Client: The target is aminodeoxyfutalosine nucleosidase from Actinomycetes: MTIDRSTLVVAATRAEARYVPADTRLLITGIGKVRAATALTRALAGDGDVPVRQVVNVGTAGALHDHHAGLYLPSVVVEHDISATELRAMGYPVVDRWEMAGGDGTVLASGDTFVADPGRRATLAAIADLVDMEGCAVAHVSAEFGVPCRMVKVVSDSADEGALDWPSLVDAAARQLGEWLTTAEW

The starting minibinder is: SKFDFSDDMTFDEVLDEFFAELNEVFSDEEYFFELMTAFFDYVKKNKGKLTEEDLEEFRQLRKLFPQ

Co-folded model of the target and the binder:
Amino acid sequence: MTIDRSTLVVAATRAEARYVPADTRLLITGIGKVRAATALTRALAGDGDVPVRQVVNVGTAGALHDHHAGLYLPSVVVEHDISATELRAMGYPVVDRWEMAGGDGTVLASGDTFVADPGRRATLAAIADLVDMEGCAVAHVSAEFGVPCRMVKVVSDSADEGALDWPSLVDAAARQLGEWLTTAEW
Amino acid sequence: SKFDFSDDMTFDEVLDEFFAELNEVFSDEEYFFELMTAFFDYVKKNKGKLTEEDLEEFRQLRKLFPQ
Repeated sequence: MTIDRSTLVVAATRAEARYVPADTRLLITGIGKVRAATALTRALAGDGDVPVRQVVNVGTAGALHDHHAGLYLPSVVVEHDISATELRAMGYPVVDRWEMAGGDGTVLASGDTFVADPGRRATLAAIADLVDMEGCAVAHVSAEFGVPCRMVKVVSDSADEGALDWPSLVDAAARQLGEWLTTAEW
Repeated sequence: SKFDFSDDMTFDEVLDEFFAELNEVFSDEEYFFELMTAFFDYVKKNKGKLTEEDLEEFRQLRKLFPQ
């Protein structure tokens, strides 16, 4: 069970990717939509020996509902910080939603804005399960290049009120992502 | 660490500084990691002094943070 050379694993941060297997084709993009789109476009447009035939975005996400914890495989990514409804009403053909390969039915709301306002959180929770800051950019660029995209996101257990050590939380999430990559069916 | 939330700051003061810093650093992985570490360390160290309302607000924010 080895990730083949035509698969590109994409993560926003080195911390999330710490346990990606050593000989894996890996791209670290940086945080946010602009950095993710820039890095992935450059990688997919490049003249490598082996064409990329699949993108796998691994990372962490926030939970919009209390019961979410663990590893999820979003089926749908929605860009939450673009005014898609208004732009379409004005005649602009905006794409703000992507379907992912191999998903589990989970919906990821993705955008650059950290959602602190309780009213905004409630609005997003009505249409999505998870929130992150780069998934929609990875999905968008993959679709533009005609490359299938899978998405793997880890959410910490919000019921663990004693987990107050940020480095430990990040390490635990990274281990789950690495374990999934090692045990998943390719 | 580039971020220091002192023990004599109230939770509201820490939140104001946290969000002000977040807007400046979220695109830089190392500074973001340090900011989050400092914020969580403040809560851990000062948990006994925080109100129930403060702790509930932290809990709601915590579930939204990517790790």

Consultant: Every structure and outcome I describe is computed, and none has been checked by experiment.

Client: Binder Phe58 rests on target Leu164, and binder Leu64 on target Phe114 and Arg121. Is p.Phe58Ile+p.Leu64Ala predicted to favour binding or disfavour it?

Consultant: Disfavour it, strongly. Ile58 has no lasting contact, and Ala64 touches only target Ala116. Both side chains shrink, probably giving up hydrophobic packing, though their shares cannot be separated. The starting design remains the parent.

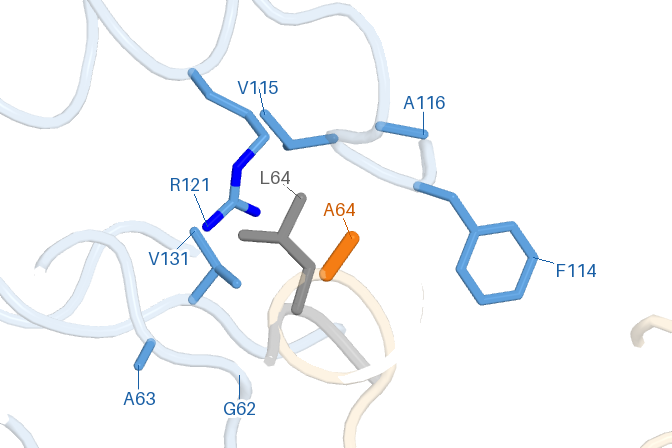
Replacement p.Leu64Ala near target Phe114, Ala116 and Arg121, with the old side chain gray, the new one orange and target residues blue. Throughout, dashed lines are the polar contacts of just the one model drawn; some don't hold up in repeat predictions, and the text doesn't count them.

Client: Binder Glu30 has no steady contact, while Phe65 lies against target Phe114 and Trp166. Is the predicted effect of p.Glu30Trp+p.Phe65Trp on affinity positive, negative or null?

Consultant: Very negative. The binder can no longer be placed reliably, so there are no new contacts to read. Tryptophan may be too bulky at 65, but Trp30 could also be responsible.

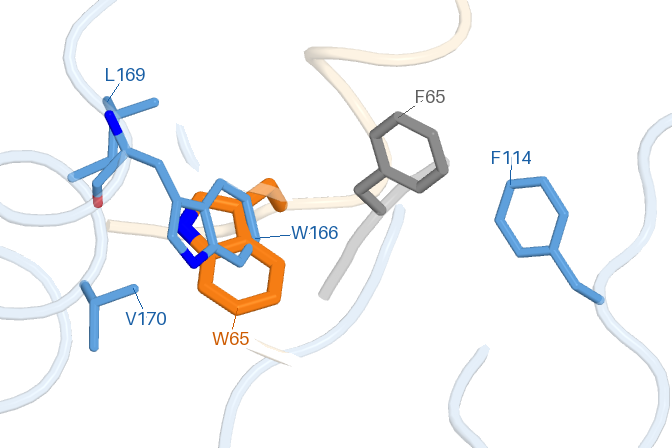
Replacement p.Phe65Trp laid onto the parent's pose, near target Phe114 and Trp166.

Client: Binder Leu22 and Leu64 both touch target Phe114. Would you label p.Leu22Pro+p.Leu64Phe a predicted gain, loss or neutral?

Consultant: A large loss, again without a trustworthy pose. Proline lacks the backbone NH that a helix needs and may disrupt the first helix, while a rigid ring may fit poorly at 64.

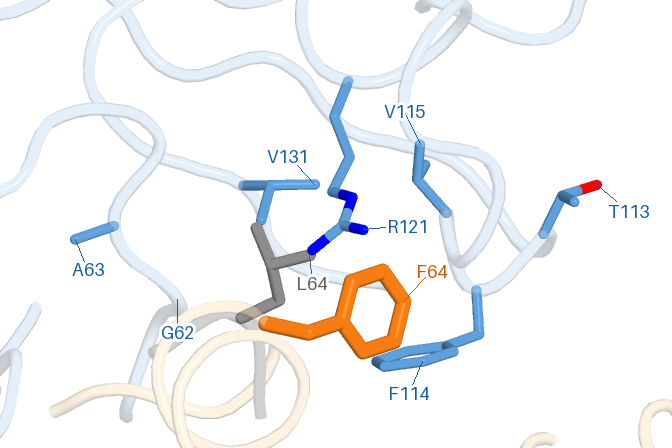
Replacement p.Leu64Phe laid onto the parent's pose, near target Phe114 and Arg121.

Client: Binder Glu29 touches target Thr13 and hydrogen-bonds to the backbone of Arg14 and Ala15. Binder Met36 meets target Trp166. Tighter or looser predicted binding after p.Glu29Gln+p.Met36Phe?

Consultant: Much looser, and the binder's position becomes uncertain. A neutral amide may accept backbone hydrogen bonds less well than a carboxylate, and phenylalanine may not follow Trp166 as flexible methionine does.

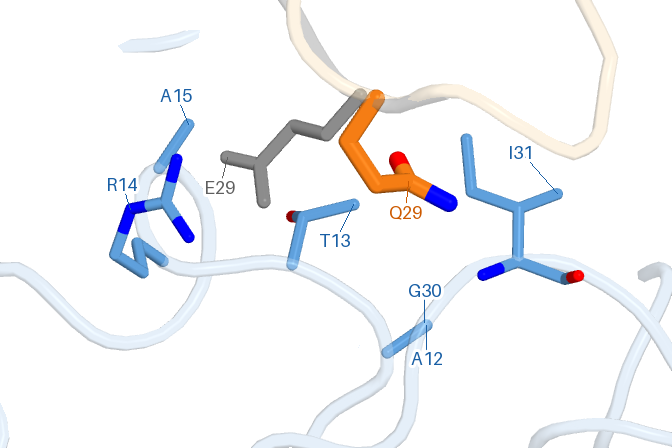
Replacement p.Glu29Gln laid onto the parent's pose, near target Thr13, Arg14 and Ala15.

Client: Binder Leu22 sits on target Phe114, and Phe32 on target Ile31. Briefly, what is the expected effect of p.Leu22Met+p.Phe32Met on binding?

Consultant: Essentially none is expected. Met22 keeps the Phe114 contact, while Met32 only grazes Ile31. Both positions seem to tolerate another hydrophobic side chain. The parent is still the starting design.

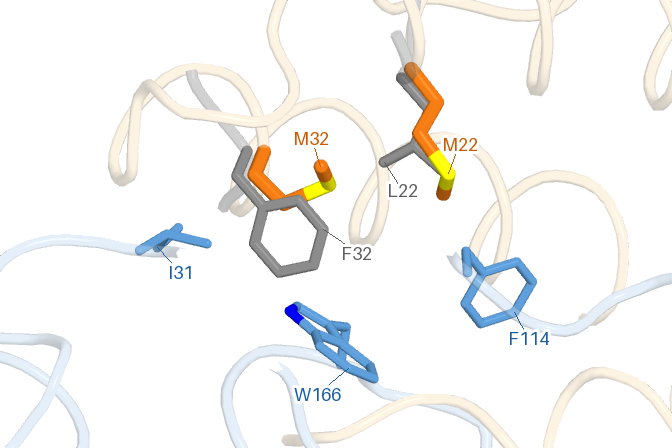
Replacements p.Leu22Met+p.Phe32Met near target Ile31 and Phe114.

Client: Binder Gln60 just brushes target Arg121, and Pro66 rests on target Thr60. Should p.Gln60Ser+p.Pro66Gln favour binding or disfavour it?

Consultant: Favour it, by the prediction, and this variant becomes the parent. Ser60 hydrogen-bonds to target Asp66 and Arg121. Binder Gln66 uses its backbone to bond with target Thr60 and Ala61, bonds to the Ser156 backbone, and lies against Val155, Ser156 and Trp166. These polar links plausibly outweigh the few lost elsewhere, but neither replacement can take sole credit.

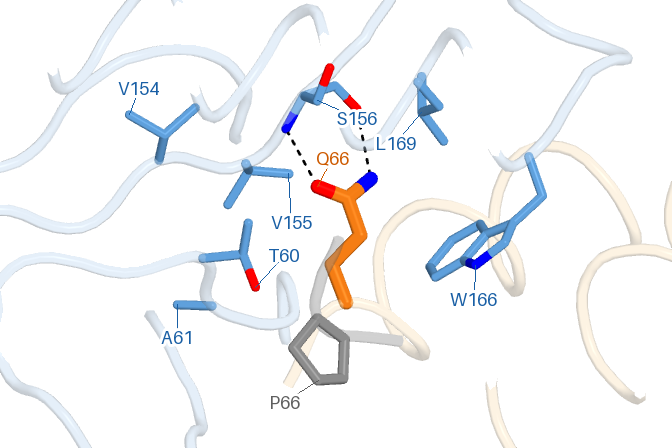
Replacement p.Pro66Gln near target Thr60, Ala61, Val155, Ser156 and Trp166.

Client: Binder Met36 touches target Trp166. Binder Lys63 now hydrogen-bonds to the target backbone at Ala63, Asp66 and His68, and lies along Asp66, Val155 and Asp157. Positive, negative or null for predicted affinity with p.Met36Leu+p.Lys63Leu?

Consultant: Strongly negative. Leu36 still meets Trp166, but Leu63 sits against target Gly62, Ala63, Val115, Arg121 and Val131, without lysine's hydrogen bonds. Binder Ser60 and Gln66 also lose bonds. Removing a positive charge from between aspartates is a likely cost, though Leu36 may contribute.

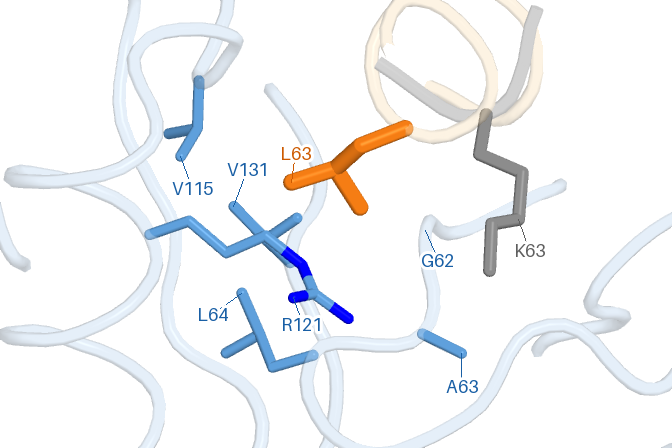
Replacement p.Lys63Leu, with the parent laid onto the new pose, near target Ala63, Val115 and Arg121.

Client: Binder Ser60 bonds to target Asp66 and Arg121. Binder Gln67 contacts target Phe114, Val115 and Val131, bonding to the Val115 backbone. Is p.Ser60His+p.Gln67Lys a modelled gain, loss or neutral?

Consultant: A loss. His60 hardly reaches either partner. Lys67 moves to target Met133, forms a salt bridge with Glu134 and bonds through its backbone to Thr60. Apparently that does not repay the hydrogen bonds surrendered.

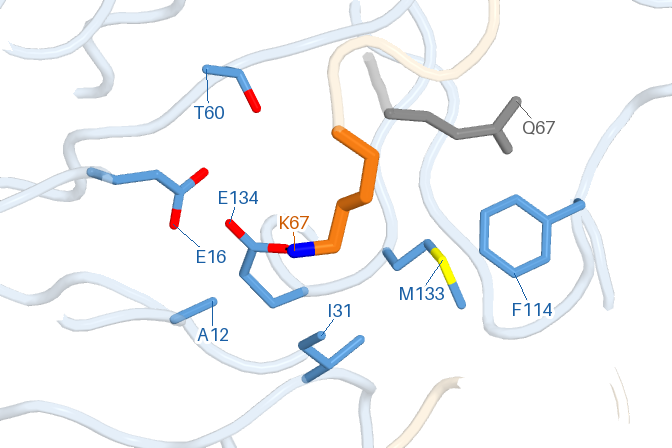
Replacement p.Gln67Lys near target Thr60, Met133 and Glu134.

Client: Binder Lys47 leans on target Leu164, and Arg59 has no steady partner in this parent. Is binding predicted tighter or looser after p.Lys47Arg+p.Arg59Tyr?

Consultant: Far looser. Arg47 forms a salt bridge with target Glu161, and Tyr59 skims Ala159. Binder Arg62 loses its bond to the target Ala163 backbone, and Lys63 its packing on target Asp66. These changes do not readily explain so large a drop.

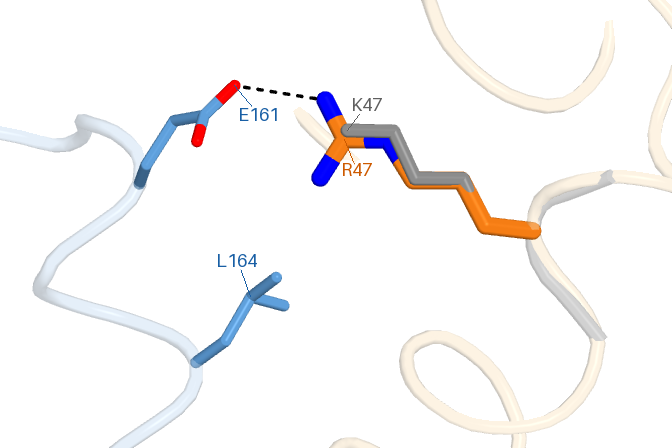
Replacement p.Lys47Arg, with the parent laid onto the new pose, near target Glu161 and Leu164.

Client: Binder Glu24 makes no steady contact, and Phe26, in a loop, touches target Met133. In short, what should p.Glu24Pro+p.Phe26Ile do to binding?

Consultant: No real effect is expected, so the parent stays. Pro24 also stays clear of the target, while Ile26 touches both Phe114 and Met133. Contacts gained and lost elsewhere may roughly cancel.

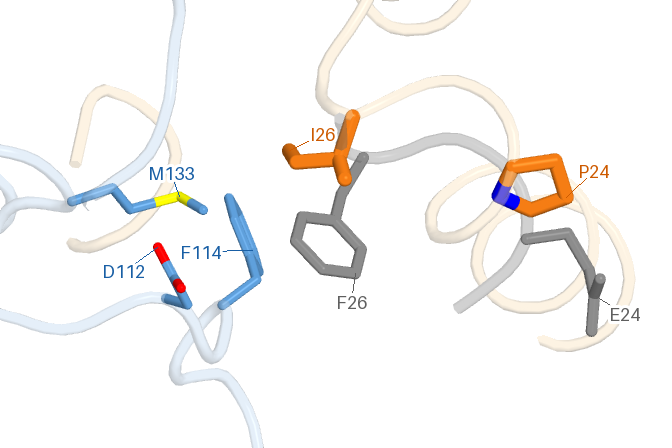
Replacements p.Glu24Pro+p.Phe26Ile, shown with target Phe114 and Met133.

Client: Binder Met36 lies on target Trp166, and Leu64 on target Arg121. Does the prediction have p.Met36Gly+p.Leu64Ala favouring binding or disfavouring it?

Consultant: Disfavouring it heavily, with no dependable pose. Both replacements strip away hydrophobic surface, and glycine can destabilise a helix. Every variant altering either position has fared badly, which suggests they matter, although each carried two replacements.

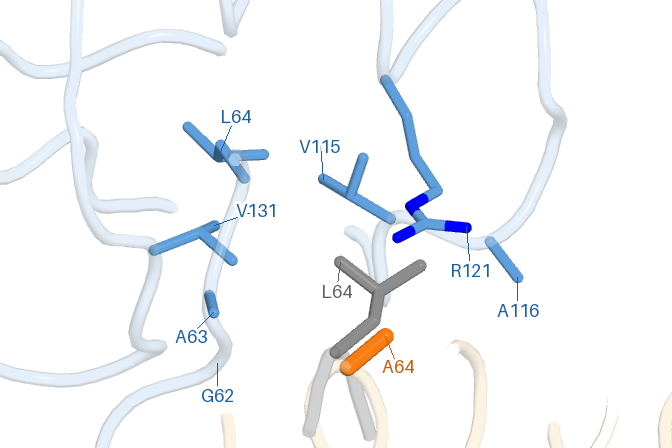
Replacement p.Leu64Ala near target Val115, Ala116 and Arg121.

Client: Binder Phe26 touches target Met133, and Phe65 target Phe114. Is the computed effect of p.Phe26Tyr+p.Phe65Leu on affinity positive, negative or null?

Consultant: Positive, making this the new parent. Tyr26 spans Phe114 and Met133, and Leu65 keeps the Phe114 contact, although binder Gln66 loses its backbone bond to target Ala61. Ile26 reached the same pair with no overall gain, so the explanation may lie in tyrosine's shape or in leucine fitting better at 65.

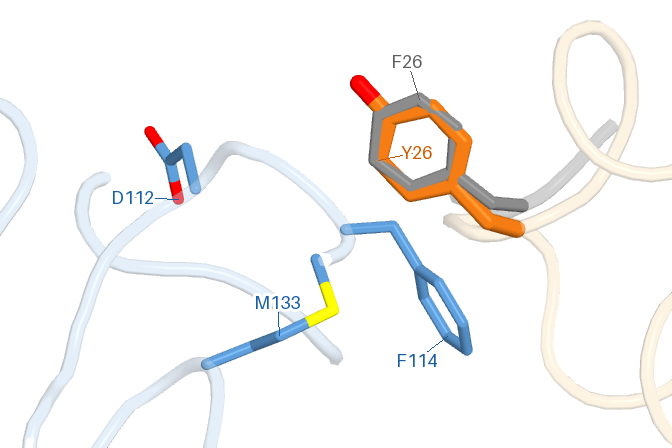
Replacement p.Phe26Tyr near target Asp112, Phe114 and Met133.

Client: Binder Glu21 has no steady contact, and Ser27 only grazes target Ile31. Gain, loss or neutral for predicted binding with p.Glu21Leu+p.Ser27Phe?

Consultant: A gain, and both replacements carry forward. Phe27 nestles against target Ile31, Gly32, Asp112 and Met133, and the Gln66 bond to target Ala61 returns, though binder Lys44 loses its salt bridge to target Asp165. The ring probably covers a patch that serine could not fill. Leu21 stays off the target, but could help indirectly.

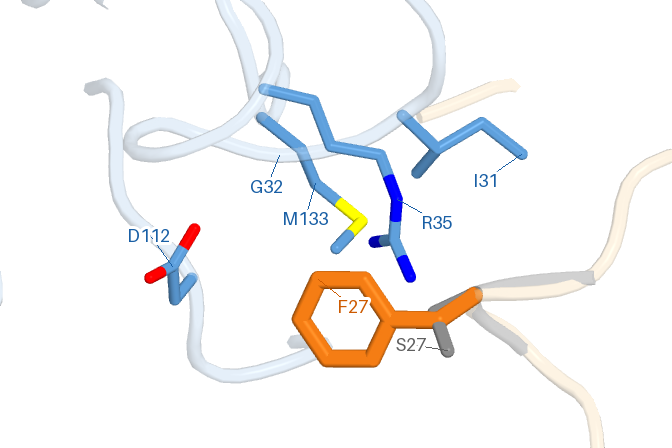
Replacement p.Ser27Phe near target Ile31, Gly32, Asp112 and Met133.

Client: Binder Lys44 rests on target Leu164, and Gln67 still meets target Phe114, Val115 and Val131. Do you expect tighter or looser binding after p.Lys44Leu+p.Gln67Glu?

Consultant: Much looser, as modelled. Leu44 shifts onto target Asp165. Glu67 keeps the Val115 backbone bond but now also lies against target Asp132 and Met133. Binder Phe27 comes off Ile31 and Met133, and Phe40 off Leu164. Placing a negative charge beside one aspartate and removing a positive charge beside another may both be costly.

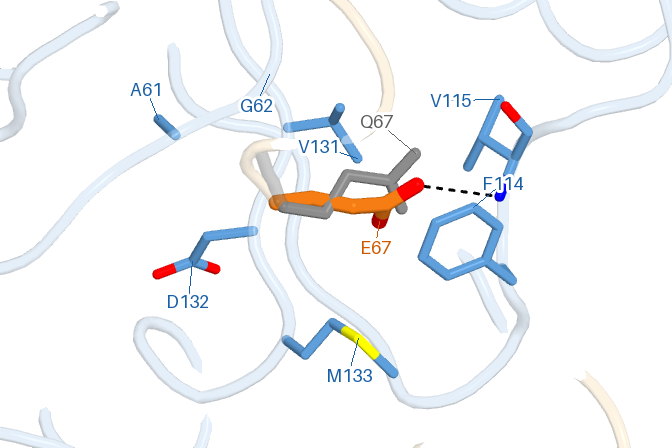
Replacement p.Gln67Glu near target Phe114, Val115, Asp132 and Met133.

Client: Binder Thr37 touches target Pro167, and Leu65 target Phe114. For my report, what is the expected effect of p.Thr37Arg+p.Leu65Tyr?

Consultant: It is expected to diminish binding, so the parent stays. Arg37 keeps Pro167, Tyr65 adds target Ala116, and binder Asp41 is no longer close to the like charge of target Asp165. The contacts do not explain the loss, though it fits a preference for leucine over larger rings at 65.

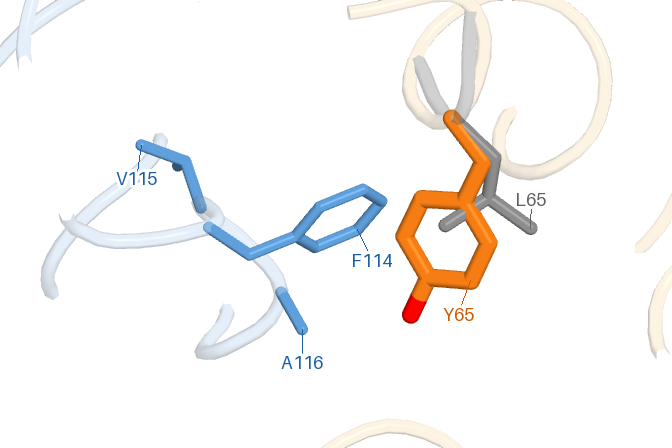
Replacement p.Leu65Tyr near target Phe114 and Ala116.

Client: Which design comes out best overall?

Consultant: The one carrying p.Glu21Leu+p.Phe26Tyr+p.Ser27Phe+p.Gln60Ser+p.Phe65Leu+p.Pro66Gln. It is predicted to bind far better than the start, with a confidently modelled interface.

Its sequence is: SKFDFSDDMTFDEVLDEFFALLNEVYFDEEYFFELMTAFFDYVKKNKGKLTEEDLEEFRSLRKLLQQ

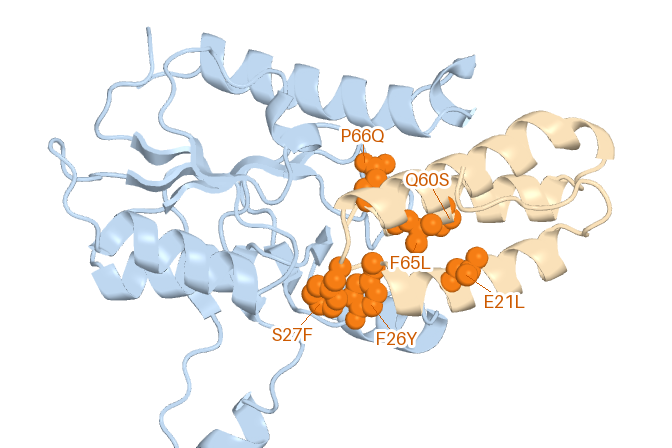
The final complex, with the target pale blue, the binder pale orange and side chains that differ from the start as orange spheres.

Client: What does this target want from a binder?

Consultant: The predictions favour two hydrophobic patches and a polar network, with the caution that replacements always came in pairs. Around target Ile31, Phe114 and Met133, they favour rings at binder 26 and 27, leucine at 65, and hydrophobic side chains at 22 and 32. Along target Leu164 to Val170, the best design keeps Phe33, Met36, Phe40 and Phe58.

At the binder's C-terminal end, they favour small, polar Ser60, positive Lys63 among the target's aspartates, Leu64 against Arg121, and neutral glutamines at 66 and 67 bonding to the target backbone. Binder Glu29 supplies another backbone bond, at target Ala15.

They argue against resizing 36 or 64, bulky rings at 65, proline at 22, either charge at 67, and leucine in place of Lys44 or Lys63. Variants that gained a salt bridge while losing existing hydrogen bonds were predicted to bind worse.